Side-chain changes in a nanobody directed at an SgcJ/EcaC family oxidoreductase

The surface covered by the nanobody comprised the target's N-terminus and first helix, together with an adjoining stretch of β-strands and their connecting loops. The target was an SgcJ/EcaC family oxidoreductase from Actinomycetes, or possibly one domain of it.

Target sequence: MVGLFERQAATWNAGDAAGYAACFTLDAEYVTWVGTRYRGRADIERSHAALFRRFLRGTTMRWEIISVRTLAGGTAVVLTRGDVAKPRPRRLTRVQTYVVVDSPEGLQVASFHNTRRRPLIESLSFRAAPQTRPAG

Starting nanobody sequence: QVQLAETGGGLVQPGGARTLSCAASESISSLNGVGWYRQAPGKPRELVAEIFRSGMIFYGDSLKGRFTISRDNAANTVNLQMNNLAPEDTALYYCNALLKKRKTHKPYWGQGTQVTVSS

Predicted complex (target, then binder):
């Protein structure tokens, strides 16, 4: 598990769109924090090649595993905190869901969903409706 | 803080077998994933096998069923049985574990044990 995230970060940090996309299954679903959907490894590679030349150039990725939940059929749901920034993230402002599968090519991401936290909105909502605070 | 100690490395002939053992300073039942990784010179570190608390096992890229990971709760070890070894299996083999710390899981690495497949 950790090696998959290390490879993902290393390929991102190198601006290696092909290597980054190879962390995903051929038919992977990929949703960015702004809601853009890429479908399949080829779409992930093409989009990130363009992004690495422009908006993402010089960024590095950090990540932390919140949880790993194993499912039947060689599948795991992994929750993470993460972020990318120049030269590196000081805070992890994203919460992410990965569906990881055991494939013939090793561990790969079948689905990725990125969410940006809004801690001020969250804090106000919890003050207004304390019952919405997570249990644990 | 978990300390991981790998044993069982060394020189082995092609076609031979070897068992690597990872001993942990914490109970392996408190670790959510214990895995074996390997790194050959000039190559990135790659997953060999990982076993989770659930008993679910993930194997790395195409190992042709030659490697088996198992948990020994009594010995507090996670073992890697390697069969039909070839020169391309020559690498530094690392144990890795995930330990829950507050709200996240933190990875911990051992120092590694060298496996060298001659000729």
């Amino acid at each position: 598990m950790v090696g998959l995230f290390e490879r993902q970060a290393a390929t991102w940090n190198a601006g290696d769109a092909a290597g980054y996309a190879a962390c995903f299954t051929l038919d992977a679903e990929y949703v960015t924090w702004v809601g853009t959907r890429y479908r399949g490894r080829a779409d992930i590679e093409r989009s990130h090649a363009a992004l690495f030349r422009r908006f993402l150039r010089g960024t590095t990725m950090r990540w932390e595993i919140i949880s790993v939940r194993t499912l039947a059929g060689g599948t795991a749901v992994v929750l993470t905190r993460g972020d990318v920034a120049k030269p590196r993230p000081r805070r992890l402002t994203r919460v992410q869901t990965y569906v990881v599968v055991d494939s013939p090519e090793g561990l790969q991401v079948a689905s990725f969903h990125n969410t940006r936290r809004r801690p001020l909105i969250e804090s106000l909502s919890f003050r207004a409706a304390p019952q919405t605070r997570p249990a644990g | 803080q978990v300390q991981l100690a790998e044993t069982g490395g060394g020189l082995v002939q092609p076609g031979g077998a070897r068992t690597l053992s990872c001993a942990a300073s914490e109970s392996i039942s408190s670790l959510n994933g214990v895995g074996w990784y390997r790194q050959a010179p000039g190559k990135p570190r790659e997953l060999v096998a990982e076993i989770f608390r659930s008993g679910m096992i993930f194997y790395g890229d195409s190992l042709k069923g030659r490697f088996t990971i198992s948990r020994d709760n009594a010995a507090n070890t996670v073992n890697l049985q390697m069969n039909n070894l070839a020169p391309e299996d020559t690498a530094l083999y690392y144990c890795n574990a995930l330990l829950k710390k507050r709200k996240t899981h933190k990875p911990y690495w051992g120092q590694g044990t060298q496996v060298t497949v001659s000729s």

Residues are numbered sequentially along each chain, without an antibody numbering scheme. Every structure and every statement about binding here came from computation, and none from experiment.

In the starting model, the nanobody's framework residue Y37 hydrogen-bonded to the backbone of target M1, V2 and G3, and framework R45 formed a salt bridge with target E6. CDR2 lay across target M1, T70 and their neighbours, while CDR3 ran beside the strand carrying target E64 to I66. Each mutant was made from, and compared with, the best design up to that point, termed the incumbent.

1. The CDR2 change F58->L was predicted to bind worse than the starting design. The phenylalanine had reached target M1, G74, A76, D102 and L107, whereas leucine kept only D102 and L107. The smaller side chain was still hydrophobic, but apparently could not span a patch that the flat ring had covered.

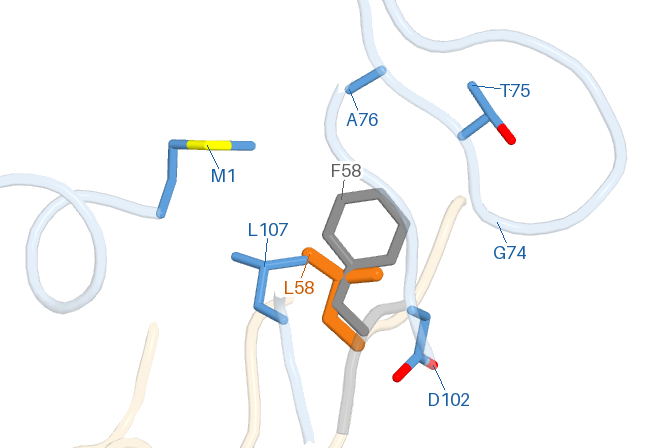
F58->L near target M1, G74, A76, D102 and L107, with the old side chain in gray, the new one in orange and target residues in blue. The close-ups each come from a single predicted structure, whose polar contacts are dashed; a bond that most other predictions lack is treated as absent in the text.

2. With N96->V in CDR3, predicted binding was also worse. Asparagine had rested against target V2, which valine only grazed, and the salt bridge between binder R45 and target E6 disappeared. New contacts from binder T104 to target E64 and I66 evidently did not compensate.

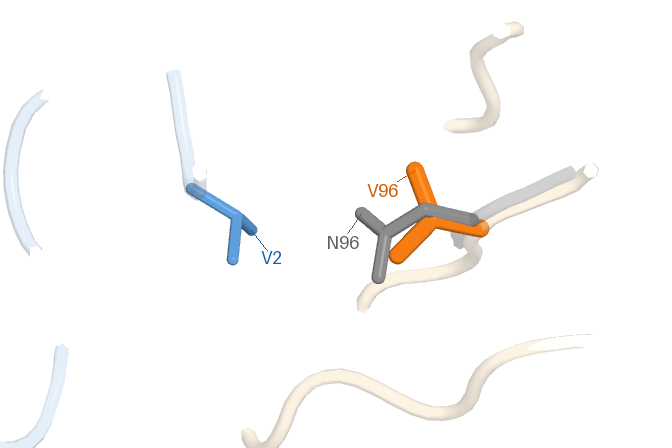
N96->V beside target V2.

3. The mutant Y59->L, in CDR2, was predicted to bind better and became the incumbent. Tyrosine had made only glancing contact with target D102; with leucine, the backbone at this position hydrogen-bonded to it. Binder M56 also moved from target A72 to T75, and binder T104 met target E64. Since the new bond came from the main chain, leucine probably helped indirectly, by letting this segment settle differently.

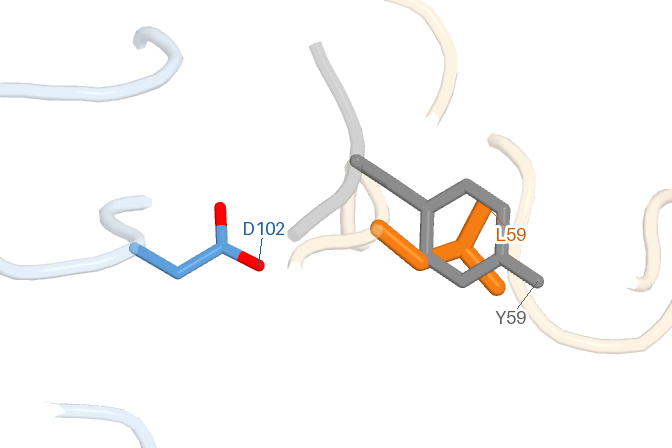
Y59->L beside target D102.

4. Changing CDR2 residue F52->L gave a mutant predicted to bind far worse. The ring had lain against target M1, V68 and T70, and leucine no longer reached V68. Binder S54 gained some packing against T70. Loss of the ring's contact with the valine plausibly contributed, although so small a difference did not readily account for the size of the decline.

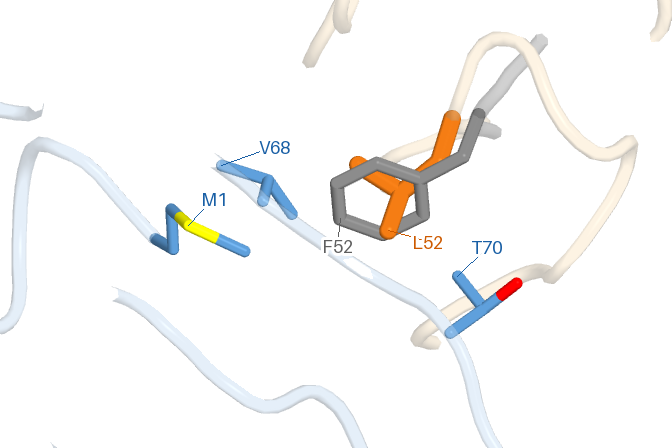
F52->L among target M1, V68 and T70.

5. Together, N32->S in CDR1 and L98->R in CDR3 were predicted to bind far worse, and the mutant could not be placed on the target with confidence. In the incumbent, N32 only brushed target V68, while L98 sat against target V2 and I65. A charged arginine would be expected to suit those nonpolar neighbours poorly, but the effects of the two changes were not separated.

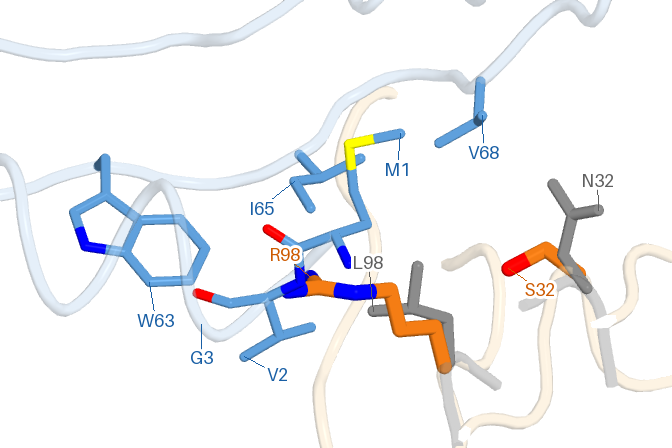
N32->S and L98->R overlaid on the incumbent's pose, near target M1, V2, G3, W63, I65 and V68.

6. N32->W, at the same CDR1 position, was likewise predicted to bind far worse. Where asparagine had hardly met target V68, tryptophan both lay against it and hydrogen-bonded to its backbone. These apparently favourable contacts left the result unexplained.

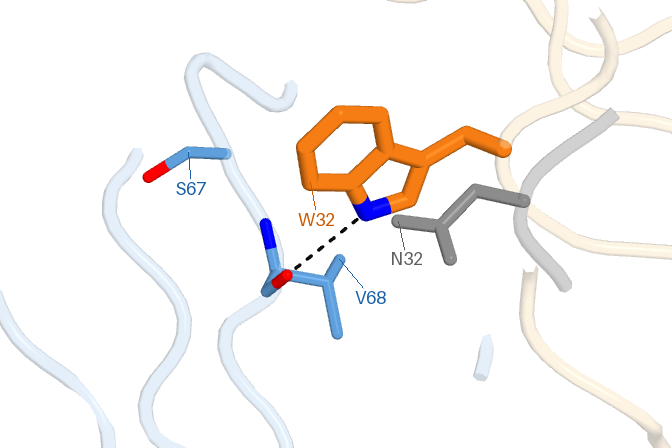
N32->W beside target S67 and V68.

7. The paired CDR2 changes F52->I and F58->I led to far worse predicted binding, with no reliable bound arrangement. The two rings had shared target M1, with F52 extending to V68 and T70, and F58 to D102 and L107. Isoleucine is shorter and branches near the backbone, so the pair probably could not supply the same broad cover.

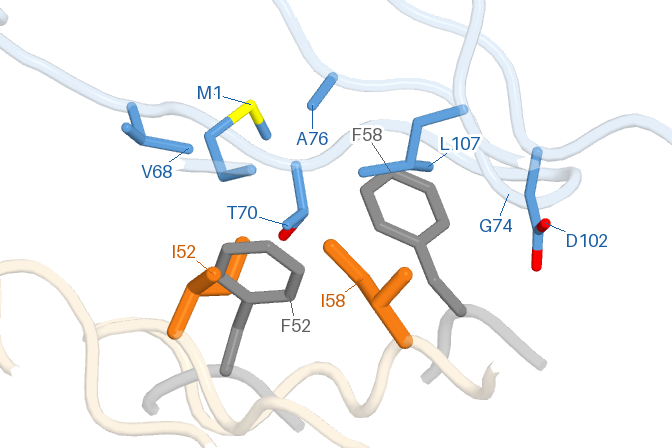
F52->I and F58->I among target M1, V68, T70, G74, A76, D102 and L107.

8. For E50->Y in CDR2, the prediction was again far worse binding, and the nanobody's position became uncertain. Glutamate had lain against target M1 and hydrogen-bonded to its backbone. A carboxylate is well suited to the amino end of a chain, and the bulky, neutral tyrosine may have both removed that pairing and crowded the methionine.

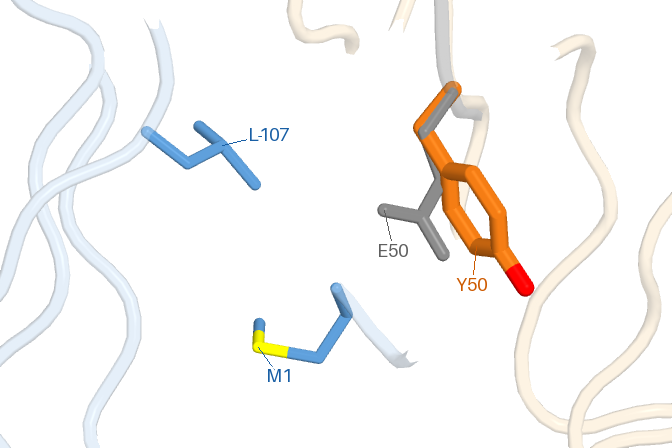
E50->Y overlaid on the incumbent's pose, near target M1 and L107.

9. A mutant combining F52->Y and F58->S in CDR2 was predicted to bind worse. Tyrosine preserved the contacts with target M1, V68 and T70. Serine, however, lost M1 and scarcely reached target D102 and L107, and binder R45 lost its salt bridge to target E6. The missing ring at position 58 was the likelier cause, though tyrosine was not tested alone.

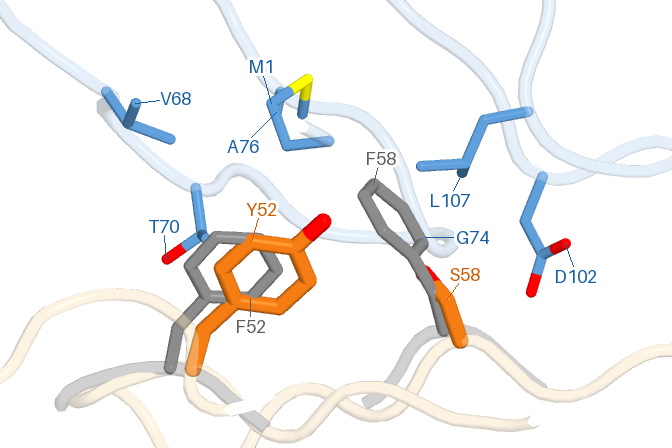
F52->Y and F58->S among target M1, V68, T70, G74, A76, D102 and L107.

10. The CDR3 changes K103->R and H105->L were together predicted to bind better, and both were carried forward in the new incumbent. Position 103 stayed at the fringe, loosely near target I66 and now also R81. Leucine at 105 retained histidine's packing and backbone-to-backbone hydrogen bond with target I65, gave up a hydrogen bond to the I66 backbone, and extended to S67 and V68. This wider nonpolar coverage of the strand may have outweighed the loss of contacts between binder N96 and target V2, and between binder L98 and target I65.

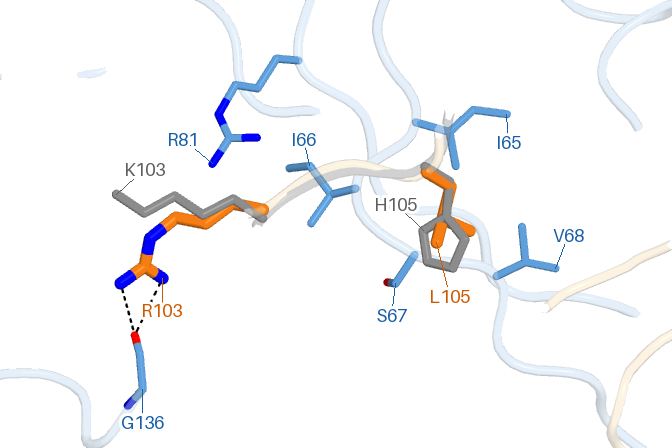
K103->R and H105->L near target I65, I66, S67, V68 and R81.

11. R103->G in CDR3 left predicted binding about the same, and the incumbent was retained. Like arginine, glycine was only marginally in touch with target I66 and R81. That the whole side chain was dispensable suggested that leucine 105 had supplied the preceding gain.

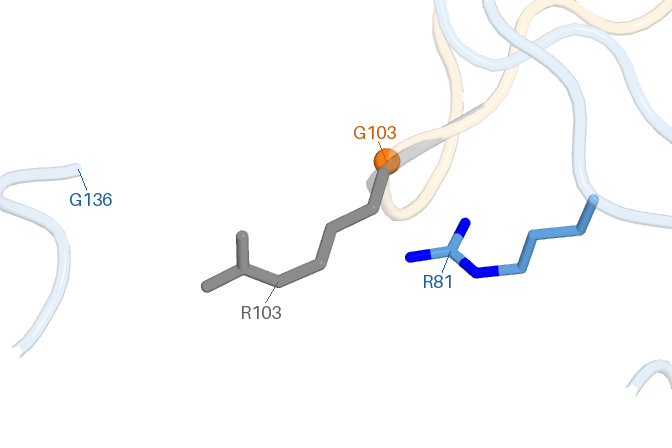
R103->G near target R81 and G136.

12. The CDR1 mutant G33->V was predicted to bind about as well as the incumbent and was not adopted. Glycine had no consistent target contact, and valine merely skimmed target V68. Nearby, binder F52, S54 and L98 gained contacts with target A76, T70 and M1, respectively, while binder F58 lost target G74. The added bulk seemed to redistribute the packing without improving it.

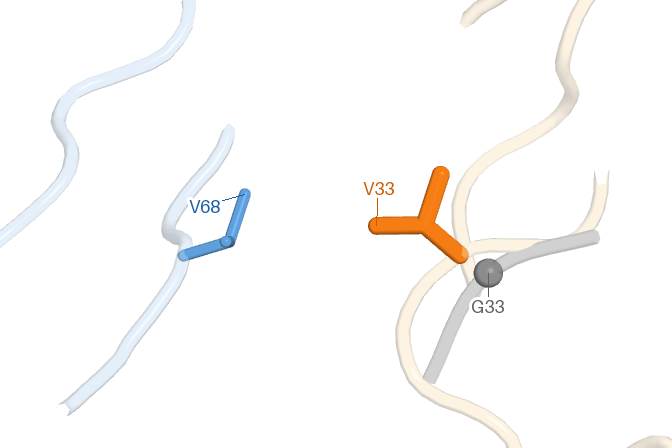
G33->V beside target V68.

13. Combining L59->Q in CDR2 with L105->S in CDR3 made predicted binding worse. Glutamine kept the backbone hydrogen bond to target D102. Serine stayed against target I65 and added hydrogen bonds to the I66 backbone, while binder R103 and T104 formed others with target R81 and I65. Leucine's contacts with target S67 and V68 were lost, however. Extra polar bonds appeared a poor exchange for that packing, although glutamine may have shared responsibility.

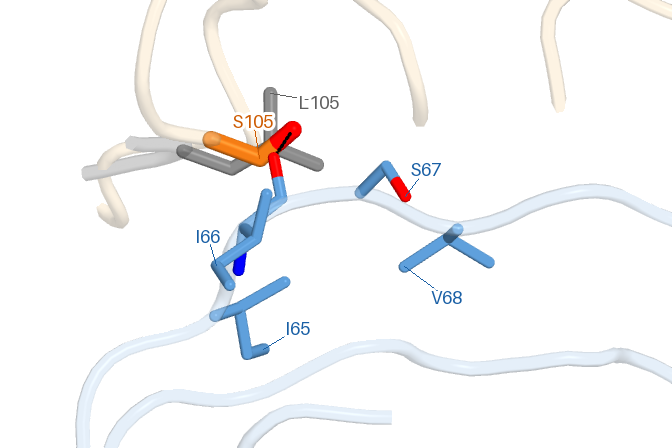
L105->S along target I65, I66, S67 and V68.

14. The CDR2 pair F52->S and L59->N was predicted to bind worse. Serine lost target M1 and V68 and was only faintly in contact with T70, while asparagine kept the backbone bond to target D102. Binder D61 left target P104, but binder N96, L98 and K106 recovered contacts with target V2, I65 and E64, respectively. These may have softened the loss of the ring. The decline was milder than with leucine at 52, so side-chain size alone could not explain this position.

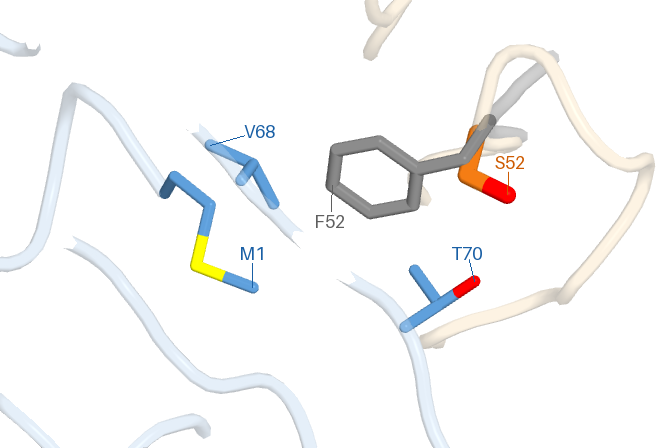
F52->S among target M1, V68 and T70.

15. With L105->P in CDR3, the nanobody was predicted to bind far worse, and no dependable complex emerged. Leucine had covered target I65, S67 and V68 and, like histidine and serine, had paired its backbone with that of I65. Proline lacks an amide hydrogen and constrains the chain, so it probably disrupted this pairing as well as the packing.

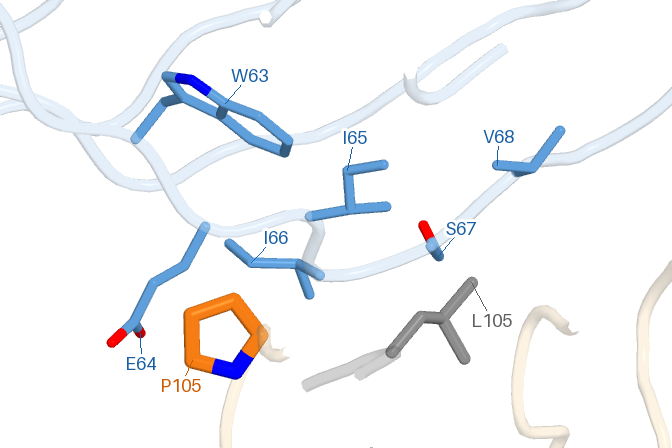
L105->P overlaid on the incumbent's pose, along the target segment from W63 to V68.

16. The adjacent CDR3 changes R103->Y and T104->M made little difference to predicted binding and were not kept. Tyrosine was only lightly in touch with target I66, and methionine lay against target E64 just as threonine had. Neither side chain found new surface, which was consistent with the neutral result.

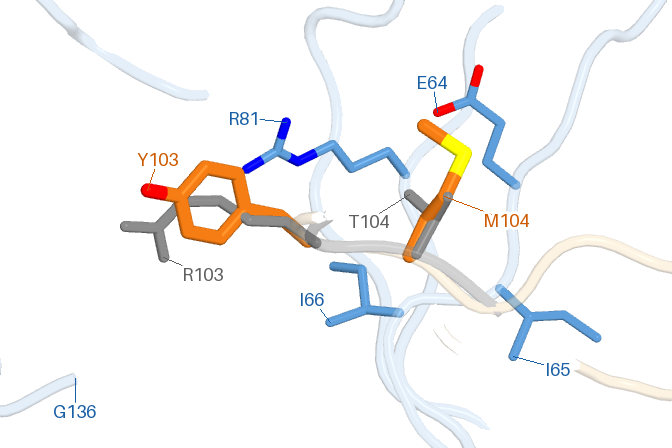
R103->Y and T104->M near target E64, I65, I66 and R81.

17. When F58->R in CDR2 was combined with T104->I in CDR3, predicted binding was far worse. Arginine formed a salt bridge with target D102, hydrogen-bonded to the G74 backbone and kept L107, but lost M1 and A76. The backbone bond from binder L59 to D102 also vanished. Isoleucine simply preserved the contact with target E64, so the likelier explanation was that charge pairing at 58 could not replace the ring's packing.

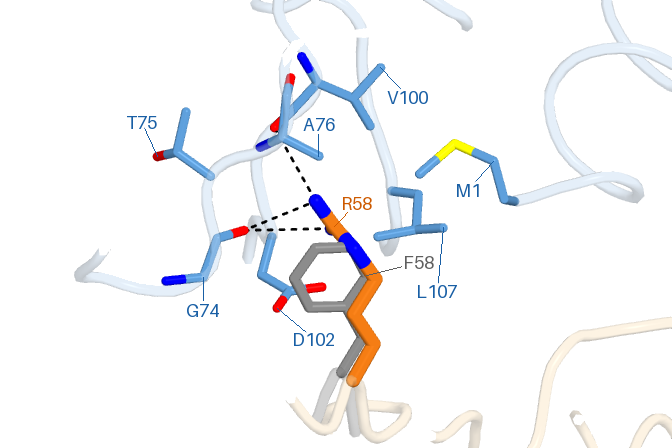
F58->R among target M1, G74, A76, D102 and L107.

18. The CDR3 mutant T104->F was predicted to bind better and replaced the incumbent. Threonine had met only target E64, whereas phenylalanine spread across E64, I65, I66 and R81, and binder K106 regained its salt bridge with E64. A flat ring can cover both an isoleucine and the aliphatic stems of charged residues, which may explain why it found surface that methionine and isoleucine had not.

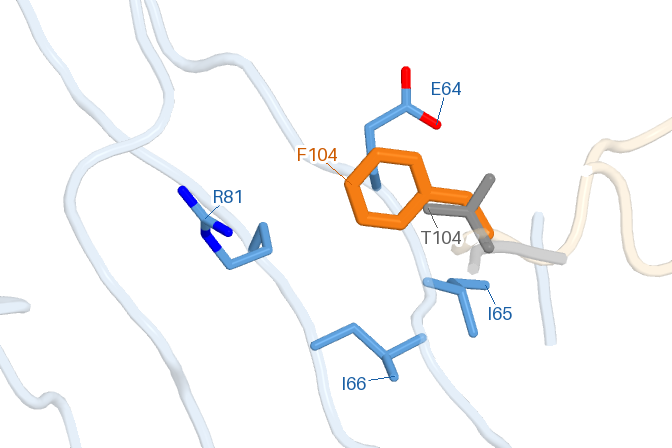
T104->F among target E64, I65, I66 and R81.

This mutant was the best design overall. It carried Y59->L, K103->R, T104->F and H105->L, had a confidently modelled interface, and was predicted to bind far better than the starting nanobody.

Final nanobody sequence: QVQLAETGGGLVQPGGARTLSCAASESISSLNGVGWYRQAPGKPRELVAEIFRSGMIFLGDSLKGRFTISRDNAANTVNLQMNNLAPEDTALYYCNALLKKRRFLKPYWGQGTQVTVSS

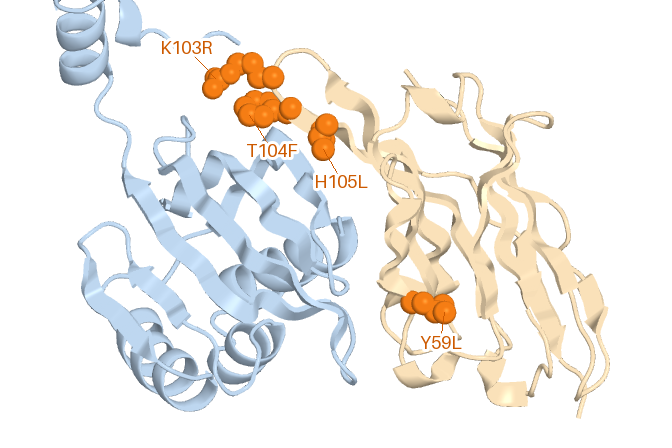
The final complex, with the target in pale blue, the nanobody in pale orange and side chains that differ from the start as orange spheres.

The predictions favoured a binder that enclosed the target's N-terminus and covered the neighbouring strand with hydrophobic side chains. Around target M1, they favoured glutamate at binder position 50 and aromatic rings at 52 and 58, the first reaching target V68 and T70 and the second A76, D102 and L107. Leucine at 59 accompanied a backbone bond to D102. Binder Y37 and R45 held the first helix, though neither was varied. Along target E64 to V68, the preference was for phenylalanine at 104 and leucine at 105, with the latter's backbone paired to I65 and binder K106 meeting E64. Position 103 tolerated very different residues, and its arginine lay near the like charge of target R81.

The predictions argued against replacing either CDR2 phenylalanine with an aliphatic, small or charged residue, and against tryptophan at 32, tyrosine at 50, valine at 96 and proline at 105. Arginine at 98 was suspect, though tested only in combination. Added hydrogen bonds or salt bridges were not in themselves enough for better predicted binding, particularly where they displaced nonpolar packing.